# A helical minibinder against a bacterial DUF1330 protein

The starting design was a 70-residue minibinder that laid its first two helices across a mostly helical face of the target, a bacterial DUF1330 domain-containing protein.

Target sequence: MVSFSPAAFEAFLAEDDDSAVVMLNLLRFAPDGGRERYLEYLQMAKPILARFGAKILFGGDGLPVLTTGQAQGWDAAVLVQYPRRAAFKSMVDDPEYQIAFKVGEAAIADIVLQPLRHIEGGV

Starting binder sequence: SIPSRMAASLDRLAEAATRRNSEADLDFVLELFESAGRRHPGDPSLRRQVERGLAATRRYRAVVARRRAQ

Computed backbone of the complex, before any changes:
Amino acid sequence: MVSFSPAAFEAFLAEDDDSAVVMLNLLRFAPDGGRERYLEYLQMAKPILARFGAKILFGGDGLPVLTTGQAQGWDAAVLVQYPRRAAFKSMVDDPEYQIAFKVGEAAIADIVLQPLRHIEGGV
Amino acid sequence: SIPSRMAASLDRLAEAATRRNSEADLDFVLELFESAGRRHPGDPSLRRQVERGLAATRRYRAVVARRRAQ
Repeated sequence: MVSFSPAAFEAFLAEDDDSAVVMLNLLRFAPDGGRERYLEYLQMAKPILARFGAKILFGGDGLPVLTTGQAQGWDAAVLVQYPRRAAFKSMVDDPEYQIAFKVGEAAIADIVLQPLRHIEGGV
Repeated sequence: SIPSRMAASLDRLAEAATRRNSEADLDFVLELFESAGRRHPGDPSLRRQVERGLAATRRYRAVVARRRAQ
């Protein structure tokens, strides 16, 4: 089970500049019902995300990885935009979200949660 | 409402756990209902939904336990 790095999360919040942030989620589902549990997590989480001003910008199923050096690719990728870093923190602390999070945790074998700053015109 | 949607999702998880004959997954759903009750103690409507969900999930767990004993 992968969890937040406390030091990384603290630094992320300390550098909040009131600009929007996009969270890249790379997901590998747990065996024996992980995808089903993730779909239930999404049903629970979507109205909560909306309450904190978050938007799902993209969601997609993983296709076979094209590069060498990785043991395997990812089962899904999701991009979620938050209006500020503090909104993400407030959502994480929300008691209803914490229940949904337990379902999401049970759905996931592996995750990367990577904050991204939007760059006008791409990279 | 968000509480009603949460209870419905937990009920669906319990139904899926029953189809898989998974006592462990039913115990997980029981914990989620109990957690919901603890986090919202002053909401009578949510309390009733949680109590109904606990009762239903316990019945599913008893069914699964009987299946596995046979």

All structures and binding effects described here were computed, not measured.

The binder's first helix ran from Ile2, against target Pro47 and Ile48, past target Met44 and Glu40, to Arg19 and Arg20, which paired with target Glu36. Its second helix followed the target from Pro95 to Ala106. Each round tested a swap against the baseline, the best design up to that point.

## The first helix around target Glu40

Threonine in place of the binder's Arg12 ranked lower than the start. The arginine had lain against target Glu40 and formed a salt bridge with it, whereas the variant could not be placed reliably on the target. A short, neutral side chain probably could not replace that pairing.

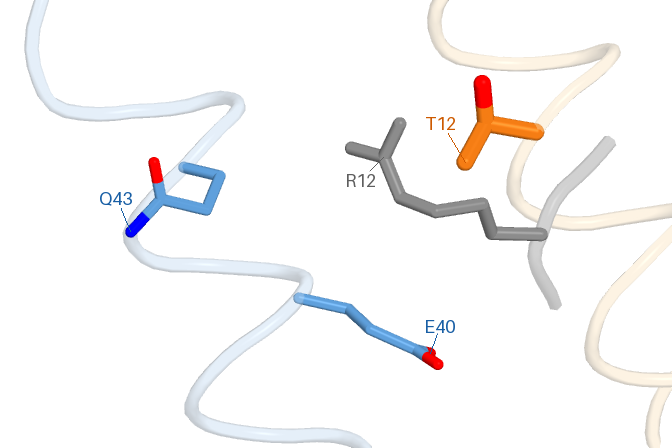
Threonine (orange) in place of binder Arg12 (gray), with target Glu40 and Gln43 in blue. Here and below, any dashes link polar atoms that lie close in one sampled model; the text goes by what most predictions agree on, which may be fewer bonds.

Leucine in place of the binder's Ser9 was predicted to weaken binding. Serine had hydrogen-bonded to target Glu40 while touching Met44, and with leucine the binding mode became uncertain. The missing hydroxyl, the added bulk or both may have been responsible.

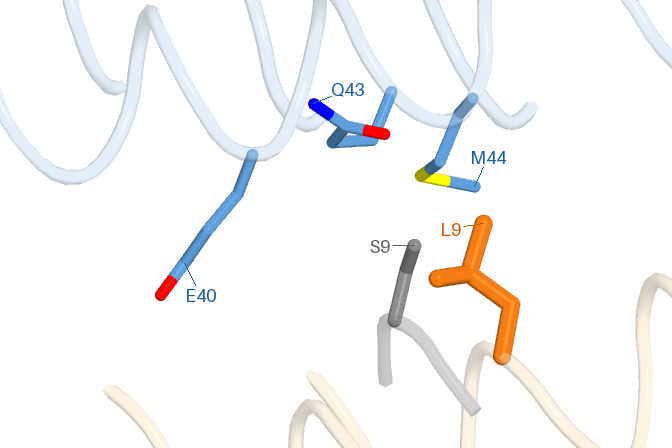
Leucine in place of binder Ser9, with target Glu40, Gln43 and Met44.

With tyrosine in place of the binder's Arg12, predicted binding was weaker, and no dependable complex emerged. Tyrosine is large and can donate a hydrogen bond, but it offers target Glu40 no positive charge.

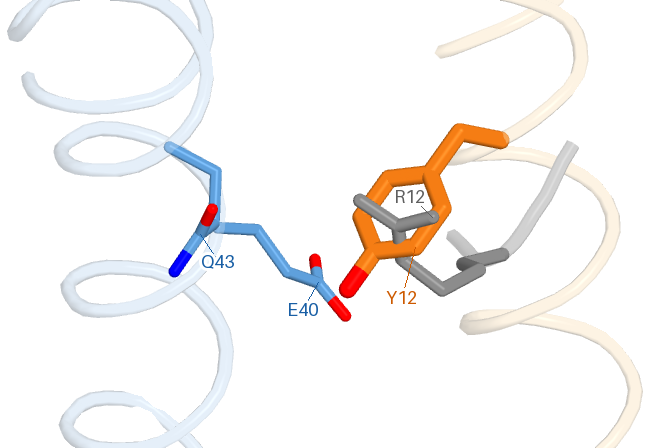
Tyrosine in place of binder Arg12, with target Glu40 and Gln43.

Alanine in place of the binder's Arg12 also ranked lower and left the docking unresolved. Small, polar and aromatic replacements had now all fallen short, which pointed to the salt bridge with target Glu40 as the likely common loss.

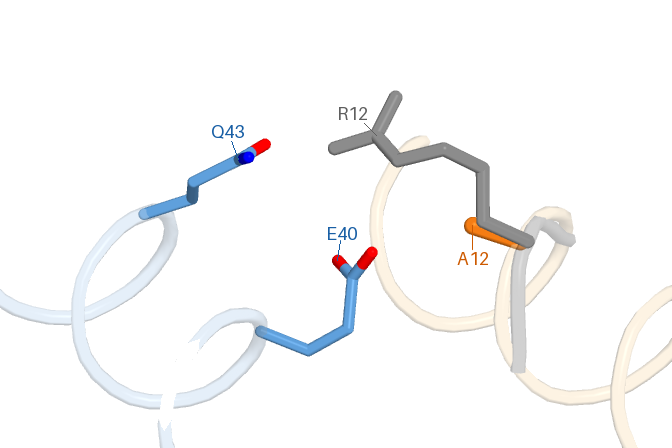
Alanine in place of binder Arg12, overlaid on the baseline's pose, with target Glu40 and Gln43.

## Both helices around target Lys102 and Val103

Aspartate in place of Leu32, on the binder's second helix, was predicted to bind more weakly. Leucine had rested against target Lys102, and the variant had no trustworthy placement. An acid might seem a natural partner for lysine, but much of a lysine side chain is hydrocarbon, and that was probably the part leucine used.

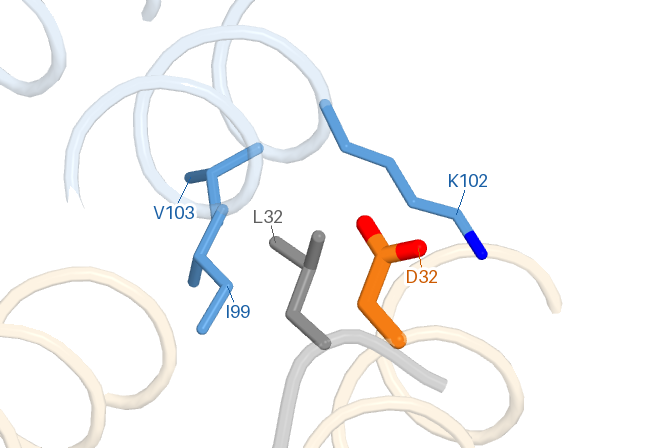
Aspartate in place of binder Leu32, with target Ile99, Lys102 and Val103.

Aspartate in place of Leu13, on the binder's first helix, ranked lower. Leucine had nestled among target Arg37, Glu40 and Val103, and without it the complex was poorly defined. Burying a carboxylate near Glu40 presumably cost more than Arg37 could repay.

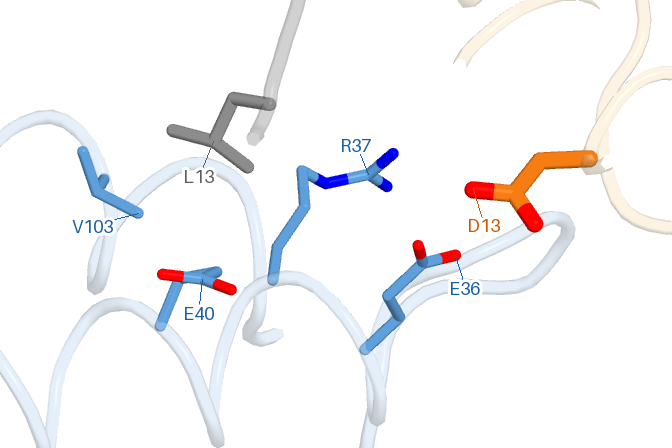
Aspartate in place of binder Leu13, overlaid on the baseline's pose, with target Glu36, Arg37, Glu40 and Val103.

Arginine in place of Glu34, on the binder's second helix, left predicted binding about the same. Neither side chain engaged the target consistently, which may be why a charge reversal was tolerated. Elsewhere, binder Arg20 gained a hydrogen bond to the backbone of target Asp32, but the swap was not kept.

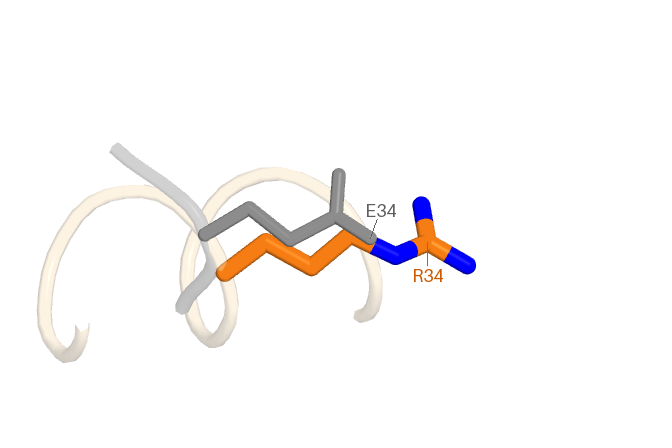
Arginine in place of binder Glu34, with no target residue near enough to draw.

Isoleucine in place of the binder's Leu32 was predicted to weaken binding. Leucine's contact with target Lys102 gave way to an uncertain arrangement. The two side chains are equally large and similarly hydrophobic, so the position appeared sensitive to exact shape.

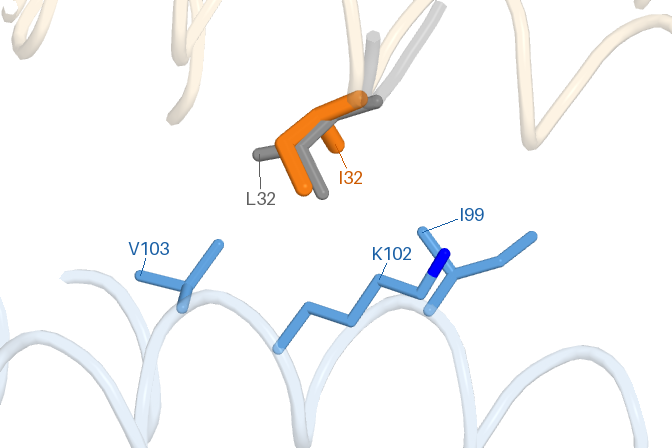
Isoleucine in place of binder Leu32, with target Ile99, Lys102 and Val103.

Tyrosine in place of Phe28, on the binder's second helix, ranked lower. The phenyl ring had leaned on target Ala106, while the tyrosine variant found no convincing fit. The added hydroxyl may have made the side chain too long or too polar for that spot.

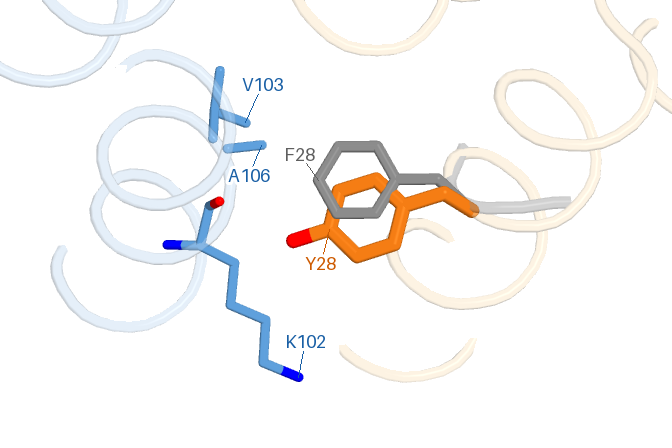
Tyrosine in place of binder Phe28, overlaid on the baseline's pose, with target Lys102, Val103 and Ala106.

## The nonpolar patch of target Met44, Ile99 and Val103

With tryptophan in place of Leu10, on the binder's first helix, predicted binding was weaker. Leucine had only grazed target Met44, and the variant could not be positioned with any certainty. So slight a contact explained little, though the large indole may have crowded its neighbours.

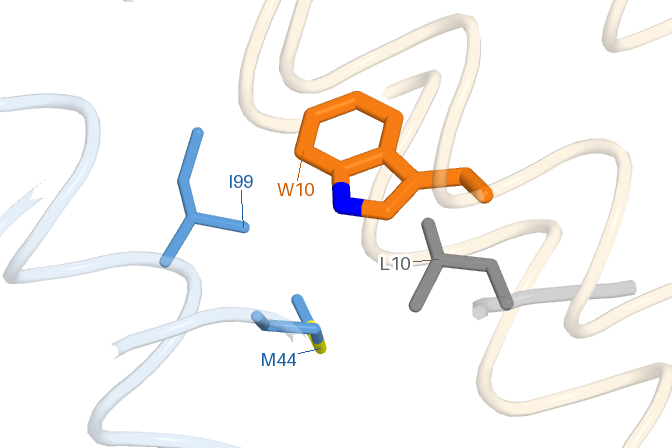
Tryptophan in place of binder Leu10, with target Met44 and Ile99.

Tryptophan in place of the binder's Met6, a helical turn earlier, ranked lower. Methionine had reached both Met44 and Ile99 of the target, and the swap left the docking in doubt. A rigid ring probably could not settle where the slender, flexible chain had.

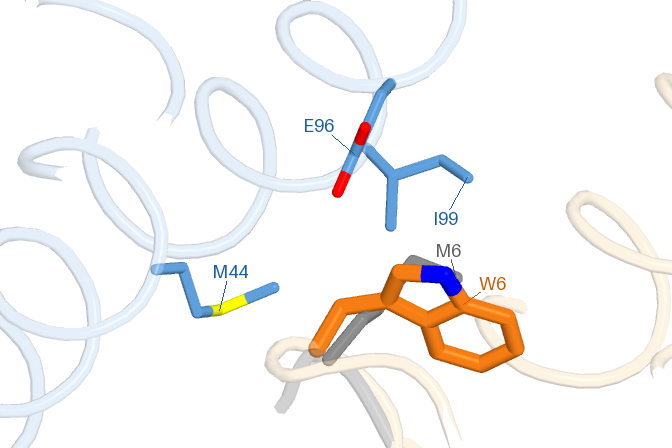
Tryptophan in place of binder Met6, with target Met44, Glu96 and Ile99.

Valine in place of the binder's Leu32 ranked about level with the baseline and was not carried forward. The side chain's contact moved from target Lys102 to Val103. Binder Phe28, Ser35 and Ala36 gained packing against target Val103, Lys102 and Ile99, respectively, and binder Arg39 no longer sat near the like charge of Lys102. Meanwhile, binder Ile2 lost touch with target Ile48 and Arg51, so gains and losses may have cancelled. Since valine is also beta-branched, branching alone could not explain isoleucine's result.

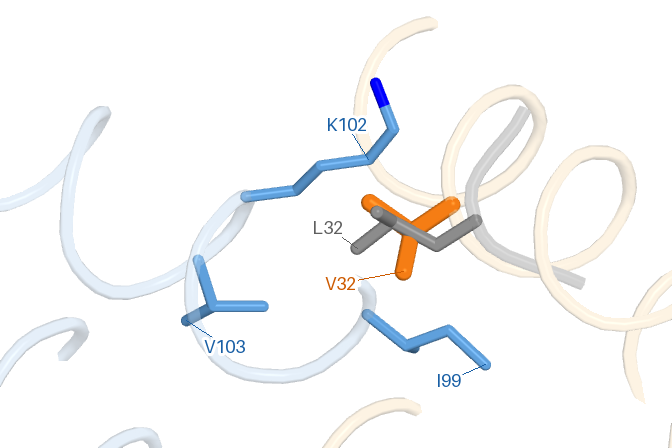
Valine in place of binder Leu32, with target Ile99, Lys102 and Val103.

Serine in place of the binder's Met6 was predicted to bind more weakly, and its complex was not reliably defined. Serine is short and polar, a poor match for target Met44 and Ile99. Taken with the tryptophan round, this suggested a need for a nonpolar side chain of moderate size.

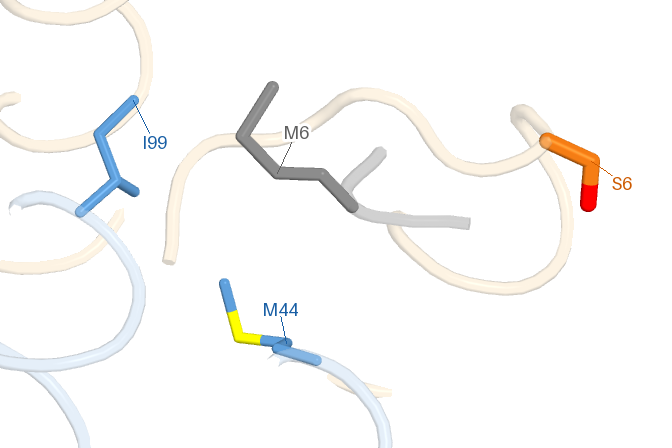
Serine in place of binder Met6, overlaid on the baseline's pose, with target Met44 and Ile99.

## The edge at target Pro95 and Glu96

Leucine in place of Arg39, on the binder's second helix, ranked far higher and became the baseline. Arginine had touched target Pro95, Gln98 and Ile99 and hydrogen-bonded to Gln98, but it had also held a positive charge near target Lys102. Leucine sat against Pro95, Glu96 and Ile99.

Along the same helix, binder Phe28 gained contact with target Lys102 and Val103, and binder Ser35 with target Ile99. Binder Ile2 and His40 lost their packing against target Arg51 and Glu96, respectively. Relief of charge repulsion and a better nonpolar fit probably outweighed the losses, although this swap could not separate the two effects.

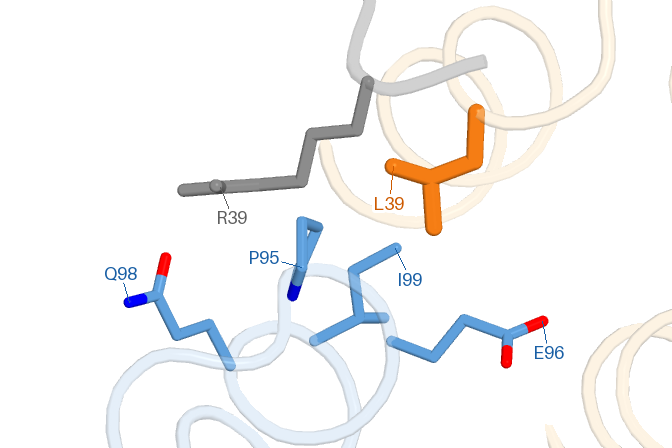
Leucine in place of binder Arg39, with target Pro95, Glu96, Gln98 and Ile99.

Alanine in place of Pro3, near the start of the binder's first helix, was predicted to strengthen binding and joined Leu39 in the baseline. Both residues merely brushed target Glu96, so the contacts did not explain the gain. Alanine favors helices and may have steadied this end of the binder.

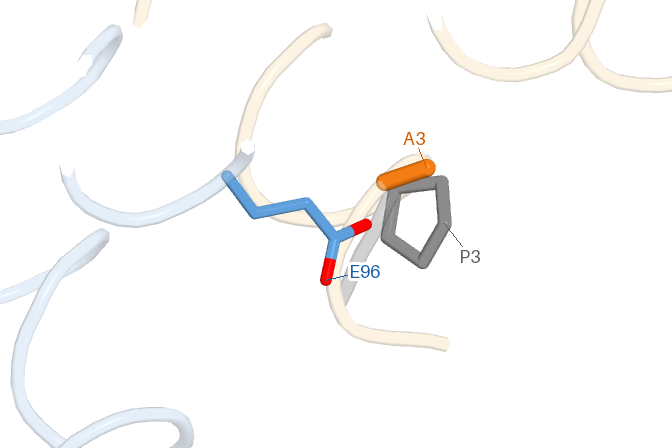
Alanine in place of binder Pro3, with target Glu96.

## The surface between target Arg37 and Lys102

With leucine in place of the binder's Phe28, predicted binding was stronger, and the swap was kept alongside Ala3 and Leu39. The ring had pressed against target Lys102, Val103 and Ala106, whereas leucine only skimmed Lys102 and Ala106. However, binder Asp25 now met target Arg37, and binder Leu32 reached target Ile99. Less bulk may have let the second helix seat better, a reading consistent with the earlier tyrosine result.

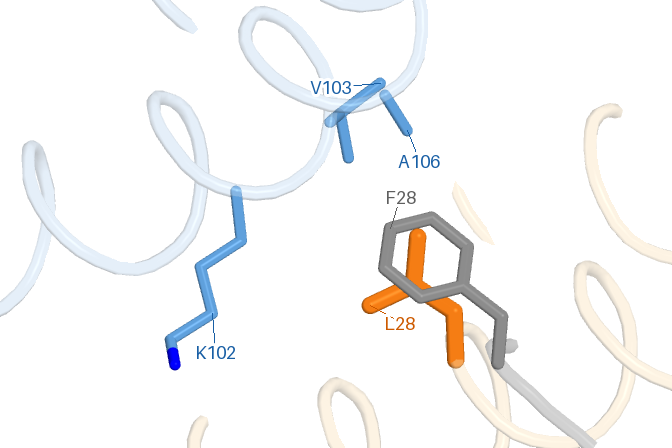
Leucine in place of binder Phe28, with target Lys102, Val103 and Ala106.

Aspartate in place of the binder's Leu13, now tried on this baseline, ranked far lower. Leucine had still been tucked against target Arg37, Glu40 and Val103, and the variant again lacked a credible placement. The gains elsewhere apparently could not offset a charge in this niche.

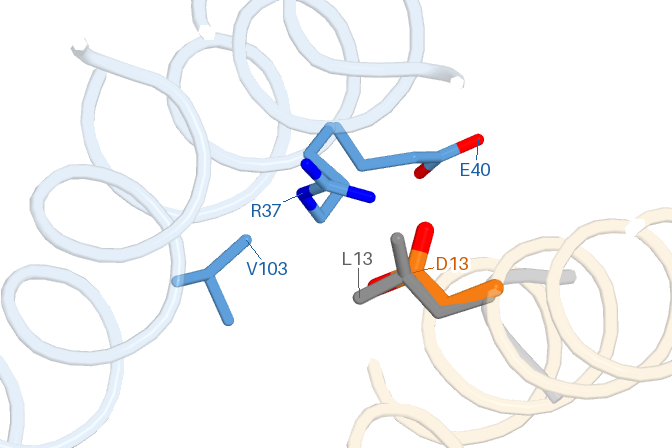
Aspartate in place of binder Leu13, overlaid on the baseline's pose, with target Arg37, Glu40 and Val103.

Histidine in place of Glu31, on the binder's second helix, made no appreciable difference to the ranking and was not adopted. Glutamate had made only glancing contact with target Lys102, and histidine made no lasting contact, so there seemed to be little to lose.

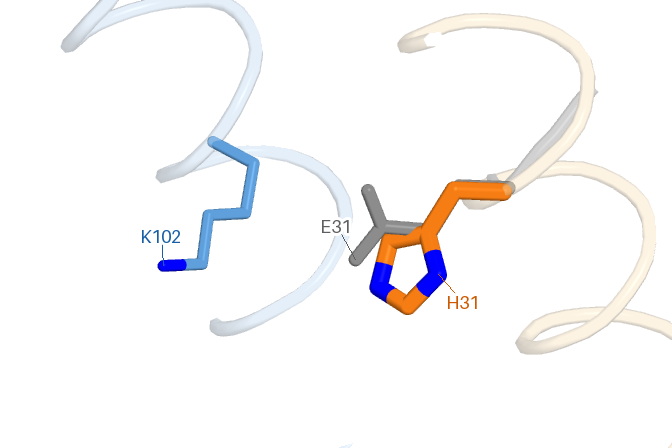
Histidine in place of binder Glu31, with target Lys102.

Glutamate in place of the binder's Leu32 was predicted to weaken binding, so leucine stayed. Glutamate lay against the same target residues, Ile99 and Lys102, with no salt bridge to the lysine in evidence. The likely cost was a charge against nonpolar surface, as with aspartate earlier.

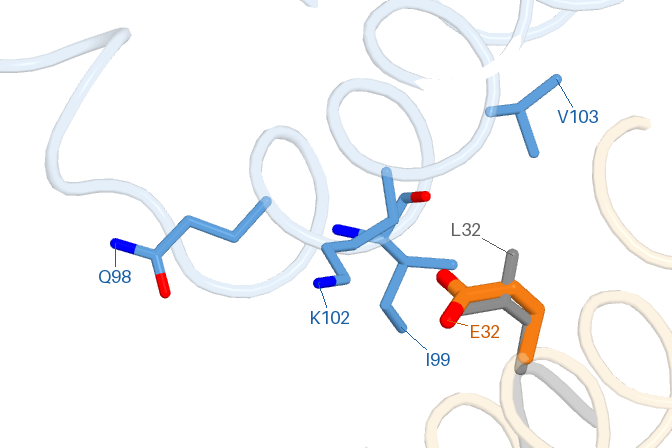
Glutamate in place of binder Leu32, with target Gln98, Ile99, Lys102 and Val103.

## The interface as a whole

The best design carried alanine in place of Pro3, leucine in place of Phe28 and leucine in place of Arg39. It ranked far higher than the start, and its interface was predicted with confidence.

Final binder sequence: SIASRMAASLDRLAEAATRRNSEADLDLVLELFESAGRLHPGDPSLRRQVERGLAATRRYRAVVARRRAQ

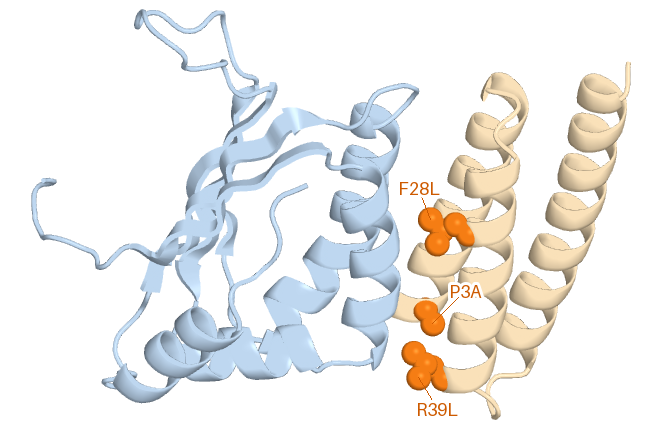
The final complex, with the target in pale blue, the binder in pale orange and the side chains that differ from the start as orange spheres.

On the binder's first helix, the predictions favored medium-sized nonpolar side chains: Met6 against target Met44 and Ile99, and Leu13 against target Arg37, Glu40 and Val103. They also favored polar partners for target Glu40, namely a small hydrogen-bonding residue at binder position 9 and arginine at 12. Salt bridges from binder Arg19 and Arg20 to target Glu36, and from binder Asp25 to target Arg37, bordered the final interface but were never tested directly.

On the binder's second helix, the predictions favored leucine at 39 beside target Pro95, leucine at 32 against target Ile99 and Lys102, and leucine over an aromatic ring at 28. Valine was tolerated at 32, though isoleucine was not. The binder features they disfavored were acids at 13 or 32, arginine at 39 near target Lys102, added bulk at 6, 9 or 10, a small polar residue at 6, and loss of the positive charge at 12.